Engineer: The target is a YokE-like PH domain-containing protein, or possibly one domain of it: MNPILTAAKQLLHKEEKILSTLKCSLTGYTITHKVPYPGMLLATNQRLLFFSQYKNTFIAEFDYEKILSIETKRRIFDKKIIFYYEDEYITLGYITSSNVEAFIDLLQRNSKTSTGL

The starting design is an antibody Fv: VH: EVQLVESGGGLVQPDGSLRLSCAVSGYLSSGYITINWIRQTPGKGLEWVASVTRSGMKVYNPSVKGRITISRDGSKNTFYLQMNSLRAEDTAVYYCAKLDEGGGTLYFGVWGQGTLVTVSS VL: DIQLTQSPSSLSASVGDRVTITCRASKSVIYDGKNYLNWYQQKPGRAPKLLIYAASTLQSGVPSRFSGSGSGTHFTLTISSLQPEDFATYYCQQTYAFPYTFGQGTKVEIK

Modelled complex:
Amino acid sequence: MNPILTAAKQLLHKEEKILSTLKCSLTGYTITHKVPYPGMLLATNQRLLFFSQYKNTFIAEFDYEKILSIETKRRIFDKKIIFYYEDEYITLGYITSSNVEAFIDLLQRNSKTSTGL
Amino acid sequence: EVQLVESGGGLVQPDGSLRLSCAVSGYLSSGYITINWIRQTPGKGLEWVASVTRSGMKVYNPSVKGRITISRDGSKNTFYLQMNSLRAEDTAVYYCAKLDEGGGTLYFGVWGQGTLVTVSS
Amino acid sequence: DIQLTQSPSSLSASVGDRVTITCRASKSVIYDGKNYLNWYQQKPGRAPKLLIYAASTLQSGVPSRFSGSGSGTHFTLTISSLQPEDFATYYCQQTYAFPYTFGQGTKVEIK
Repeated sequence: MNPILTAAKQLLHKEEKILSTLKCSLTGYTITHKVPYPGMLLATNQRLLFFSQYKNTFIAEFDYEKILSIETKRRIFDKKIIFYYEDEYITLGYITSSNVEAFIDLLQRNSKTSTGL
Repeated sequence: EVQLVESGGGLVQPDGSLRLSCAVSGYLSSGYITINWIRQTPGKGLEWVASVTRSGMKVYNPSVKGRITISRDGSKNTFYLQMNSLRAEDTAVYYCAKLDEGGGTLYFGVWGQGTLVTVSS
Repeated sequence: DIQLTQSPSSLSASVGDRVTITCRASKSVIYDGKNYLNWYQQKPGRAPKLLIYAASTLQSGVPSRFSGSGSGTHFTLTISSLQPEDFATYYCQQTYAFPYTFGQGTKVEIK
């Protein structure tokens, strides 16, 4: 079993399920102050979690209701997801998972954000 | 000027729970404040525990493995550290500190006085 | 984790002495040309107090006898003329990456 998934299962609440995962790097001014951290983003039925790749050097937790907008920037070899989390932007890069669009749809549903389309 | 005051420390039994508070005052013009909890023991020195931004993003040291929850009461500028399943190694002085930015880097510019947590049977 | 190792762990010195404390990081703490390395002073029973940030920038209100230098993995705190109020423990600390980490401390004692 993936070591990150093993660690995550130890932290899940009763009735909490992992709905989708995304291998990516998390960047944000308040996390590494301009240094991307590789890891795994886990969308559960209750919250959004990020586990860093190397022995879980940190764990970040996001409340769905605080995600105010979700943007994507796409190039052939570089997809980025940017979400506005209350008063700061959180950037996900180096996405290696193939389920990016499904993951974004899940985030939009759980955060109740919309593209206005 | 920003001031931080911790409270809620005390004596607690193993496997007990305790909630620490960090009251923030003097915060008039900044829309953003990032509070960190740092603990200190004679054996392990200073150890970073957790961070919470004004927005509520929470970051934890894995060493506390889901036993610690950091949060904020937005209406009162108070930050909390909920500590569960306490162990002897959690005995420490707990500080809250404000993460500041200057010169393009980050540092803990303001600290509270600390609150002592003692875990004993 | 980025480990910070201070040297020496303790020292005894006289008022007026020049004191040098070193901090070695297990990994470089430079990003975009800036060193994410800070120095704090702690007196018994008190919280740490910031002295220096960005390796060499003196915090407002800190006496000019304190200075910092170094880059990457090797850093130095210098007290050019030790005063009685400088009797304390000194810590280096990095904010380059989570988890934020501190050196083990250097205790400066009066001889």

How does it sit?

Analyst: Nothing here has been made or tested, so structures and binding effects alike are predictions. Numbering runs sequentially along each chain. Antibody residues are marked heavy or light, and unmarked ones are the target's.

In CDR-H2, heavy Lys58 and heavy Tyr60 pair their backbones with Glu61 and Ile59 of a target strand, while heavy Met57 lies against Thr30, Ile31 and Phe62. Light CDR-L1 meets Lys34 and Val35, and CDR-L3 reaches Ile31, Val35, Tyr37, Thr57 and Phe58.

Engineer: Light Tyr96 rests on Val35. Does predicted binding rise after light Tyr96Ile?

Analyst: No, it falls, and no reliable pose emerges. Isoleucine is hydrophobic too, but may lack the ring's reach and breadth.

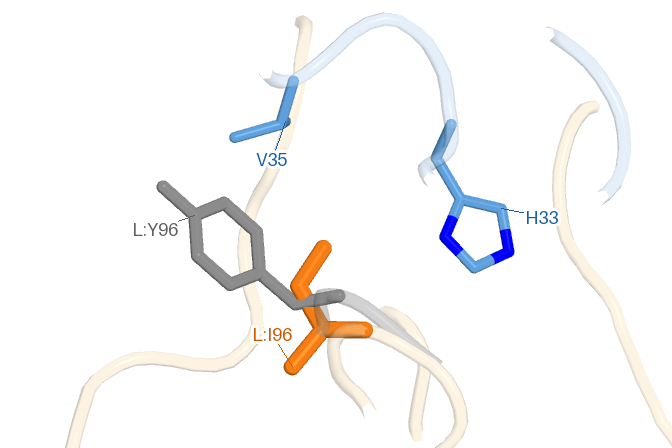
Light Tyr96Ile near His33 and Val35, with the old side chain gray, the new one orange and target residues blue. Here and below, any dashes link polar atoms that lie close in one sampled model; the text follows the consensus of the predictions, so the two can differ.

Engineer: Light Phe98 contacts Ile31 and Phe58, and its backbone hydrogen-bonds to Tyr37. I need predicted binding at least as good as the working design's. Does light Phe98Lys clear that bar?

Analyst: No, it falls far short, with no dependable placement. Burying a charge against those nonpolar side chains is probably costly.

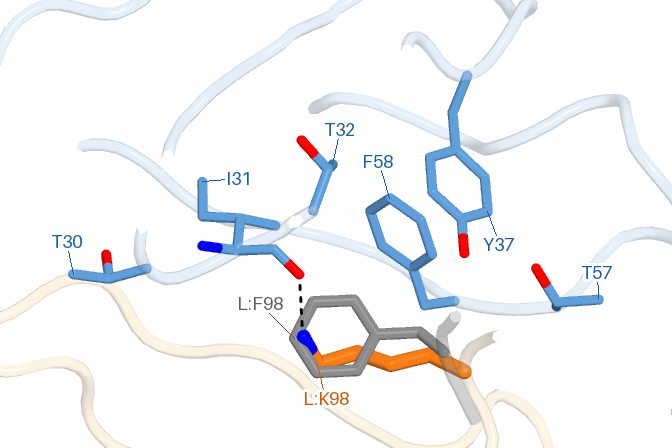
Light Phe98Lys with Ile31, Tyr37 and Phe58.

Engineer: Light Tyr36 only grazes His33. Should I expect light Tyr36Arg to leave binding intact, or change it?

Analyst: Expect it to stay about intact. Arginine also just brushes His33, suggesting a tolerant edge position. A few new heavy-chain contacts bring no clear benefit, and we keep the starting design.

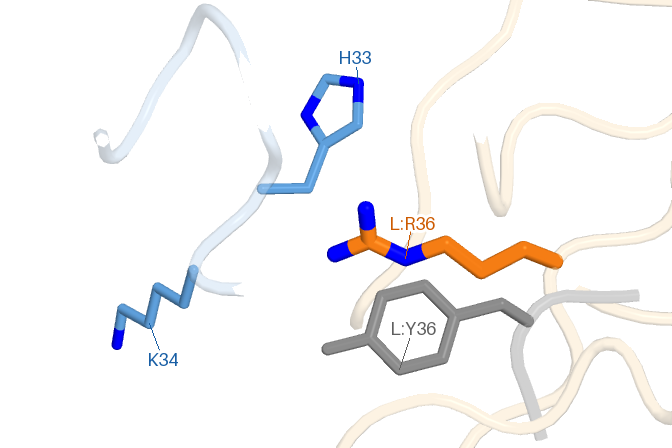
Light Tyr36Arg beside His33 and Lys34.

Engineer: Back to light Phe98, against Ile31 and Phe58. Give a verdict on light Phe98Glu: tighter, looser or the same?

Analyst: Looser, as predicted. Glutamate hydrogen-bonds to Tyr37 and still touches Phe58, but gives up Ile31. The polar contact apparently cannot repay the lost hydrophobic cover.

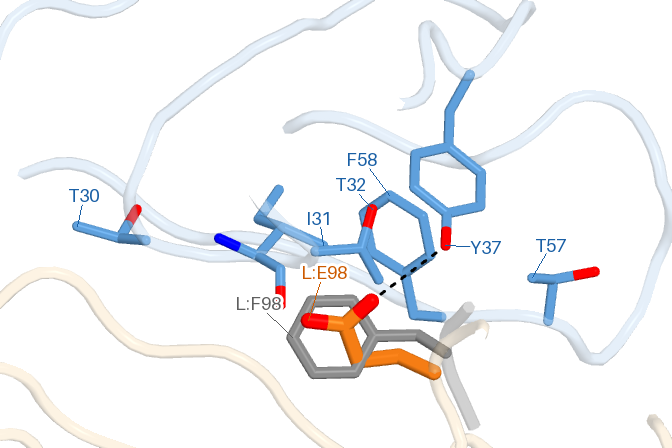
Light Phe98Glu among Ile31, Tyr37 and Phe58.

Engineer: Heavy Thr53 sits against Thr30. Does modelled binding rise with heavy Thr53Ile?

Analyst: No, it falls, and the pose becomes uncertain. Isoleucine's shape may fit poorly here, but the contacts don't settle the cause.

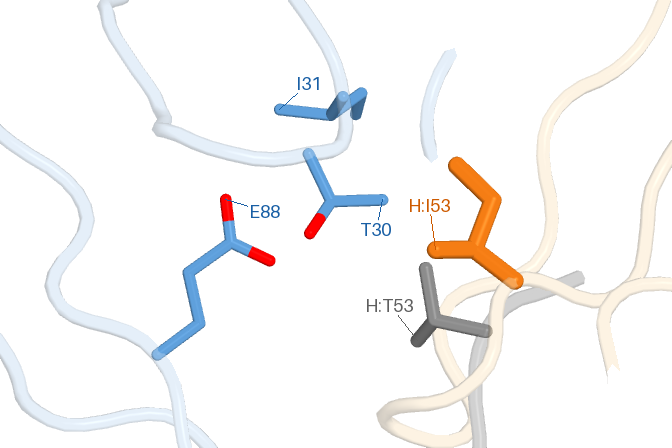
Heavy Thr53Ile near Thr30, Ile31 and Glu88.

Engineer: Heavy Met57 covers Thr30, Ile31 and Phe62. Is heavy Met57Lys predicted to at least match the working design?

Analyst: No, it misses by a wide margin and has no trustworthy pose. Lysine is similarly long and flexible, so its charge is the likely problem on this largely nonpolar patch.

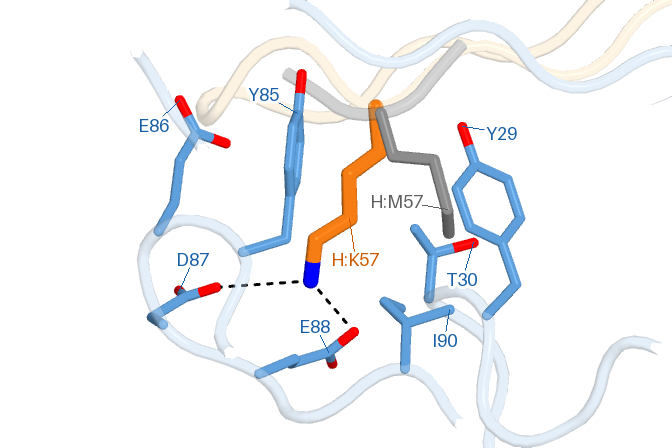
Heavy Met57Lys with Tyr29, Thr30 and Glu88.

Engineer: Heavy Tyr32 skims Asp87, heavy Ser55 hydrogen-bonds to Glu88, and light Tyr96 meets Val35. Should I expect heavy Tyr32Phe/heavy Ser55Leu/light Tyr96Phe to change binding?

Analyst: Yes, for the worse, and the model finds no convincing pose. Each replacement removes a hydroxyl. Losing the bond to Glu88 could matter, but the three effects cannot be separated.

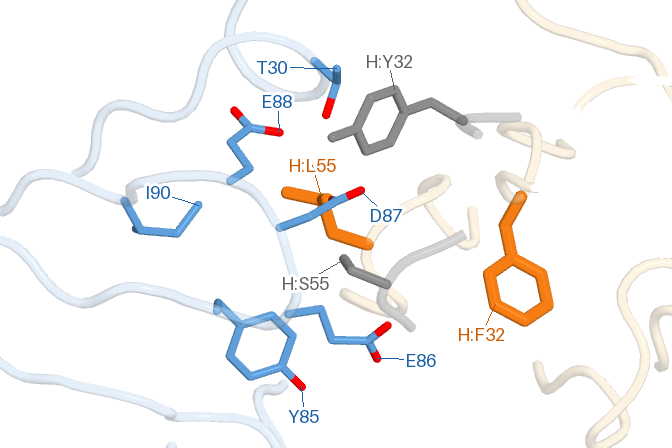
Heavy Ser55Leu and heavy Tyr32Phe near Thr30, Asp87 and Glu88.

Engineer: Heavy Ser55 bonds to Glu88, heavy Lys58 pairs with and lies against Glu61, and light Tyr31 touches Lys34 and Val35, bonding to the Lys34 backbone. What is the verdict on heavy Ser55His/heavy Lys58Trp/light Tyr31Asp?

Analyst: Much looser in the prediction, with no settled pose. Added bulk in CDR-H2 and a lost ring in CDR-L1 are both plausible causes.

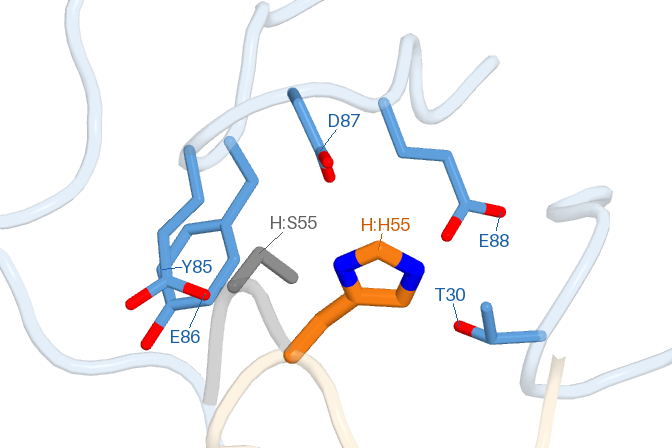
Heavy Ser55His beside Asp87 and Glu88.

Engineer: Heavy Thr53 meets Thr30, light Tyr36 grazes His33, and light Phe98 covers Ile31 and Phe58. Does predicted binding rise after heavy Thr53Asn/light Tyr36Glu/light Phe98Thr?

Analyst: No, it falls sharply, and placement is unreliable. A small polar residue at light 98 may leave the hydrophobic patch uncovered, though the other replacements could contribute.

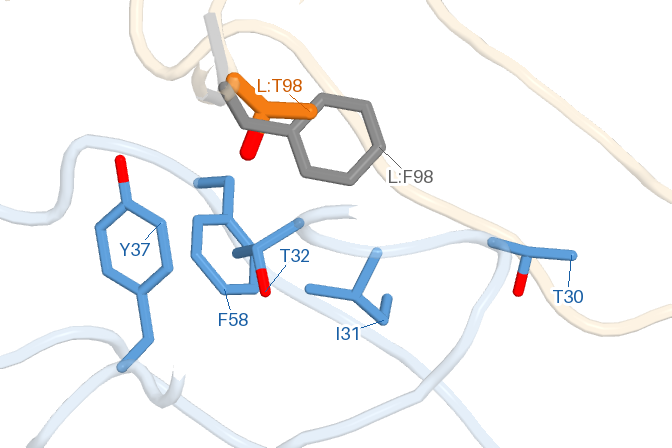
Light Phe98Thr, laid onto the earlier design's pose, with Ile31, Tyr37 and Phe58.

Engineer: Heavy Thr53 contacts Thr30, light Ala97 contacts Tyr37, and light Pro99 contacts Thr57. Does heavy Thr53Leu/light Ala97Gly/light Pro99Asn meet the working design's predicted binding?

Analyst: Yes, and far surpasses it, becoming the new working design. Heavy Leu53 lies on Tyr29, the backbone of light Gly97 hydrogen-bonds to Asn56, and light Asn99 lightly touches Asn56 and Thr57. Light Asp1 now bonds to the backbones of Lys55 and Thr57. Heavy Met57 gains Tyr29, while both it and light Phe98 leave Ile31.

Adding glycine and removing proline may let CDR-L3 resettle, but no single replacement can take the credit.

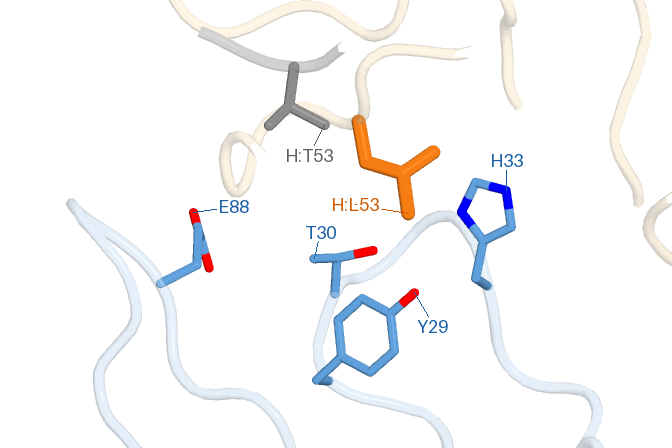
Heavy Thr53Leu with Tyr29 and Thr30.

Engineer: Now heavy Leu53 meets Tyr29, heavy Ser55 rests against Glu88, and light Ser28 brushes Lys55. Should I expect heavy Leu53Val/heavy Ser55Asp/light Ser28Ala to preserve binding or change it?

Analyst: Expect a change for the worse. Valine still reaches Tyr29, but aspartate sits close to Asp87 and Glu88, where like charges probably repel. Alanine has no steady contact, and light Asp1 loses its bonds to Thr57, so the blame may be shared.

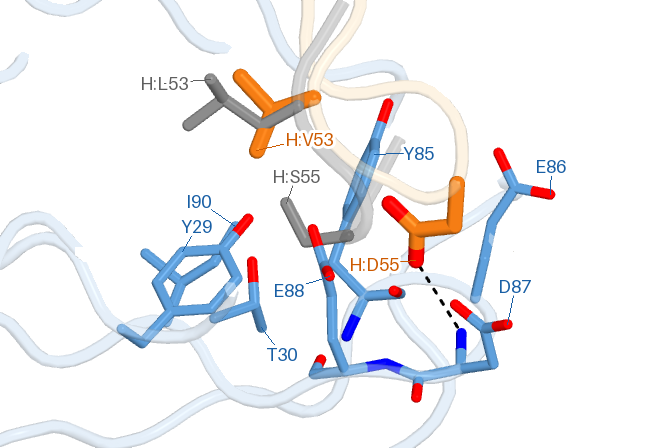
Heavy Ser55Asp and heavy Leu53Val near Tyr29, Asp87 and Glu88.

Engineer: Take heavy Ser55 alone, against Glu88. Is heavy Ser55Asn tighter, looser or the same?

Analyst: About the same, by prediction, so serine stays. Asparagine keeps the Glu88 contact, though heavy Met57 loses one with Ala60. A small, neutral polar residue seems acceptable beside these acids.

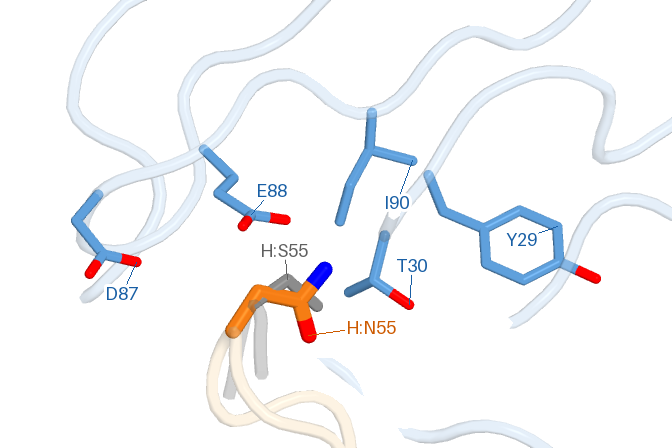
Heavy Ser55Asn next to Asp87 and Glu88.

Engineer: Light Phe98 currently touches Phe58 and bonds through its backbone to Asn56. Does computed binding rise after light Phe98Met?

Analyst: Yes, it rises, and we carry this forward. Methionine keeps both contacts and adds Tyr29 and Tyr37. The backbones of light Tyr96 and light Asn99 gain bonds to Tyr37 and Asn56, respectively. A flexible, uncharged chain probably fits among these aromatics better than a rigid ring, without the charge penalty of lysine or glutamate.

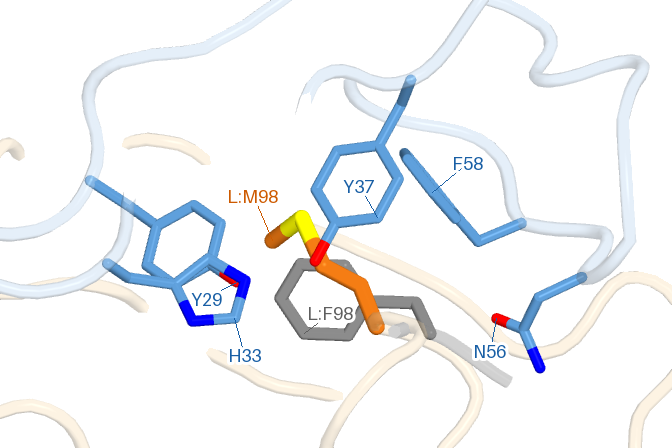
Light Phe98Met among Tyr29, Tyr37, Asn56 and Phe58.

Engineer: Heavy Arg54 forms a salt bridge with Glu88. Is heavy Arg54Lys predicted to be at least as good as the working design?

Analyst: Yes, it roughly matches it, though we retain arginine. Lysine hardly reaches Glu88, which suggests the bridge itself contributes little.

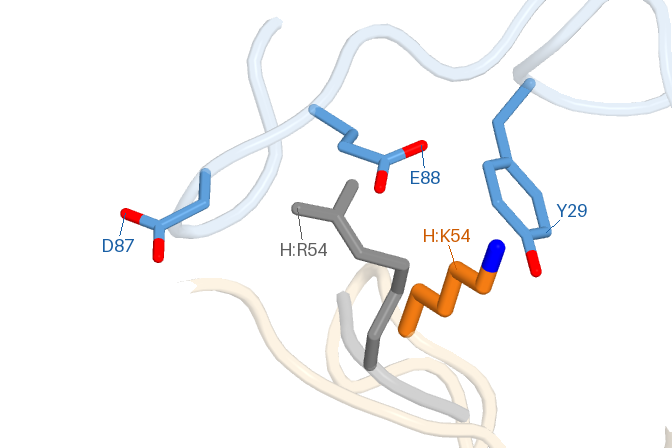
Heavy Arg54Lys near Asp87 and Glu88.

Engineer: Heavy Lys58 pairs backbones with Glu61. Should I expect heavy Lys58Asp to leave binding intact?

Analyst: No, expect it to weaken greatly. The backbone bond survives, but heavy Leu53 loses Tyr29, heavy Arg54 loses its packing on Glu88, and heavy Arg72 loses a salt bridge with Glu86. Reversing the charge beside Glu61 and Asp63 likely creates repulsion that unsettles the region.

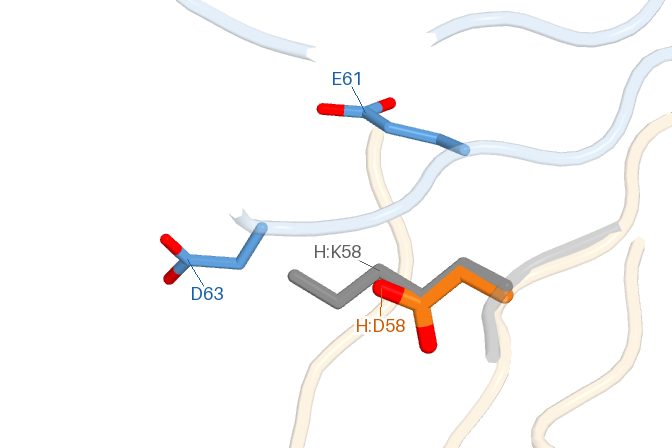
Heavy Lys58Asp with Glu61 and Asp63.

Engineer: Light Thr95 has no consistent contact with the target. What is your verdict on light Thr95Tyr?

Analyst: Predicted tighter, so it joins the working design. Its backbone hydrogen-bonds to His33, and light Ile2 gains contact with Lys55. Meanwhile heavy Leu53 leaves Tyr29, heavy Arg54 loses its packing on Glu88, and light Tyr31 loses its bond to Lys34. The ring may help position CDR-L3, but these trades don't fully explain the gain.

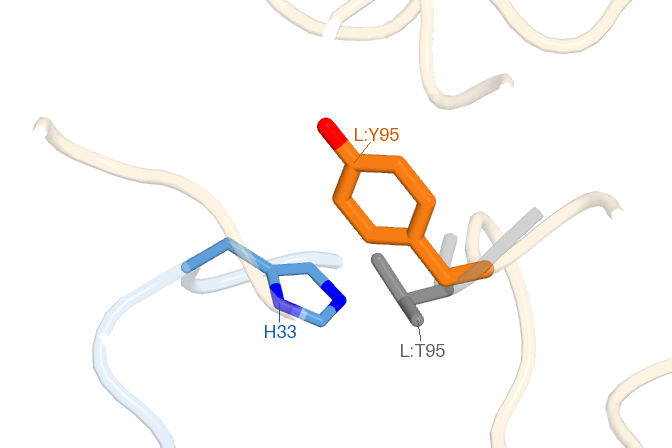
Light Thr95Tyr beside His33.

Engineer: Heavy Ser55 touches Glu88, and light Tyr100 skims Ile31. Light Tyr96 lies on Val35 and Lys55, its backbone bonded to Tyr37. Does predicted binding rise after heavy Ser55Asp/light Tyr96Asp/light Tyr100Leu?

Analyst: No, it falls steeply, with no credible pose. The variant puts an acid near Glu88 and removes the ring covering Val35. Either could hurt, and the leucine's part is unknown.

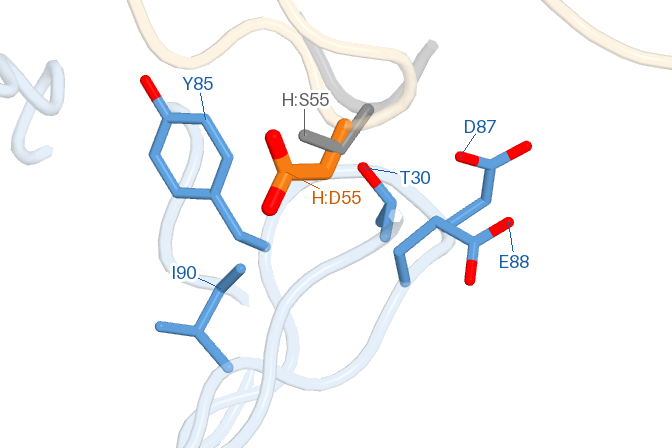
Heavy Ser55Asp, laid onto the earlier design's pose, near Asp87 and Glu88.

Engineer: Which design is best overall?

Analyst: The one carrying heavy Thr53Leu with light Thr95Tyr/Ala97Gly/Phe98Met/Pro99Asn. It is predicted to bind far better than the start, with a confidently modelled interface.

Its sequence is: VH: EVQLVESGGGLVQPDGSLRLSCAVSGYLSSGYITINWIRQTPGKGLEWVASVLRSGMKVYNPSVKGRITISRDGSKNTFYLQMNSLRAEDTAVYYCAKLDEGGGTLYFGVWGQGTLVTVSS VL: DIQLTQSPSSLSASVGDRVTITCRASKSVIYDGKNYLNWYQQKPGRAPKLLIYAASTLQSGVPSRFSGSGSGTHFTLTISSLQPEDFATYYCQQYYGMNYTFGQGTKVEIK

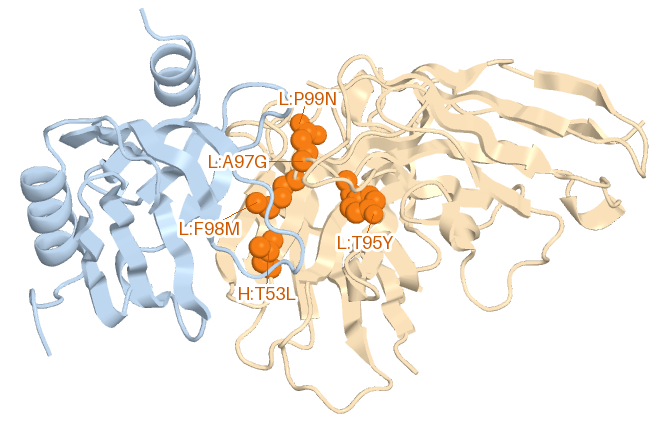
The whole final complex, with the target pale blue, the binder pale orange and side chains that differ from the start as orange spheres.

Engineer: What does this target want from a binder?

Analyst: The predictions favor hydrophobic packing held in place by backbone hydrogen bonds. Light 98 does best as flexible, uncharged methionine among Tyr29, Ile31, Tyr37 and Phe58. Heavy Met57 supplies nonpolar cover for Ala60 and Phe62, and light Tyr96 covers Val35 and Lys55. Tyrosine is favored at light 95, by His33. Heavy Leu53, finally on Ile31, is supported only together with light Gly97 and light Asn99.

The backbone bonds join heavy Lys58 and heavy Tyr60 to Glu61 and Ile59, and CDR-L3 and light Asp1 to the loop from Lys55 to Thr57. Near the target's acids, the predictions favor lysine at heavy 58 and serine or asparagine at heavy 55. Heavy 54 accepts either arginine or lysine.

They argue against charge at light 98, lysine at heavy 57, isoleucine at heavy 53 or light 96, and aspartate at heavy 58. Aspartate at heavy 55 also looks unfavorable, although it appears only in combinations.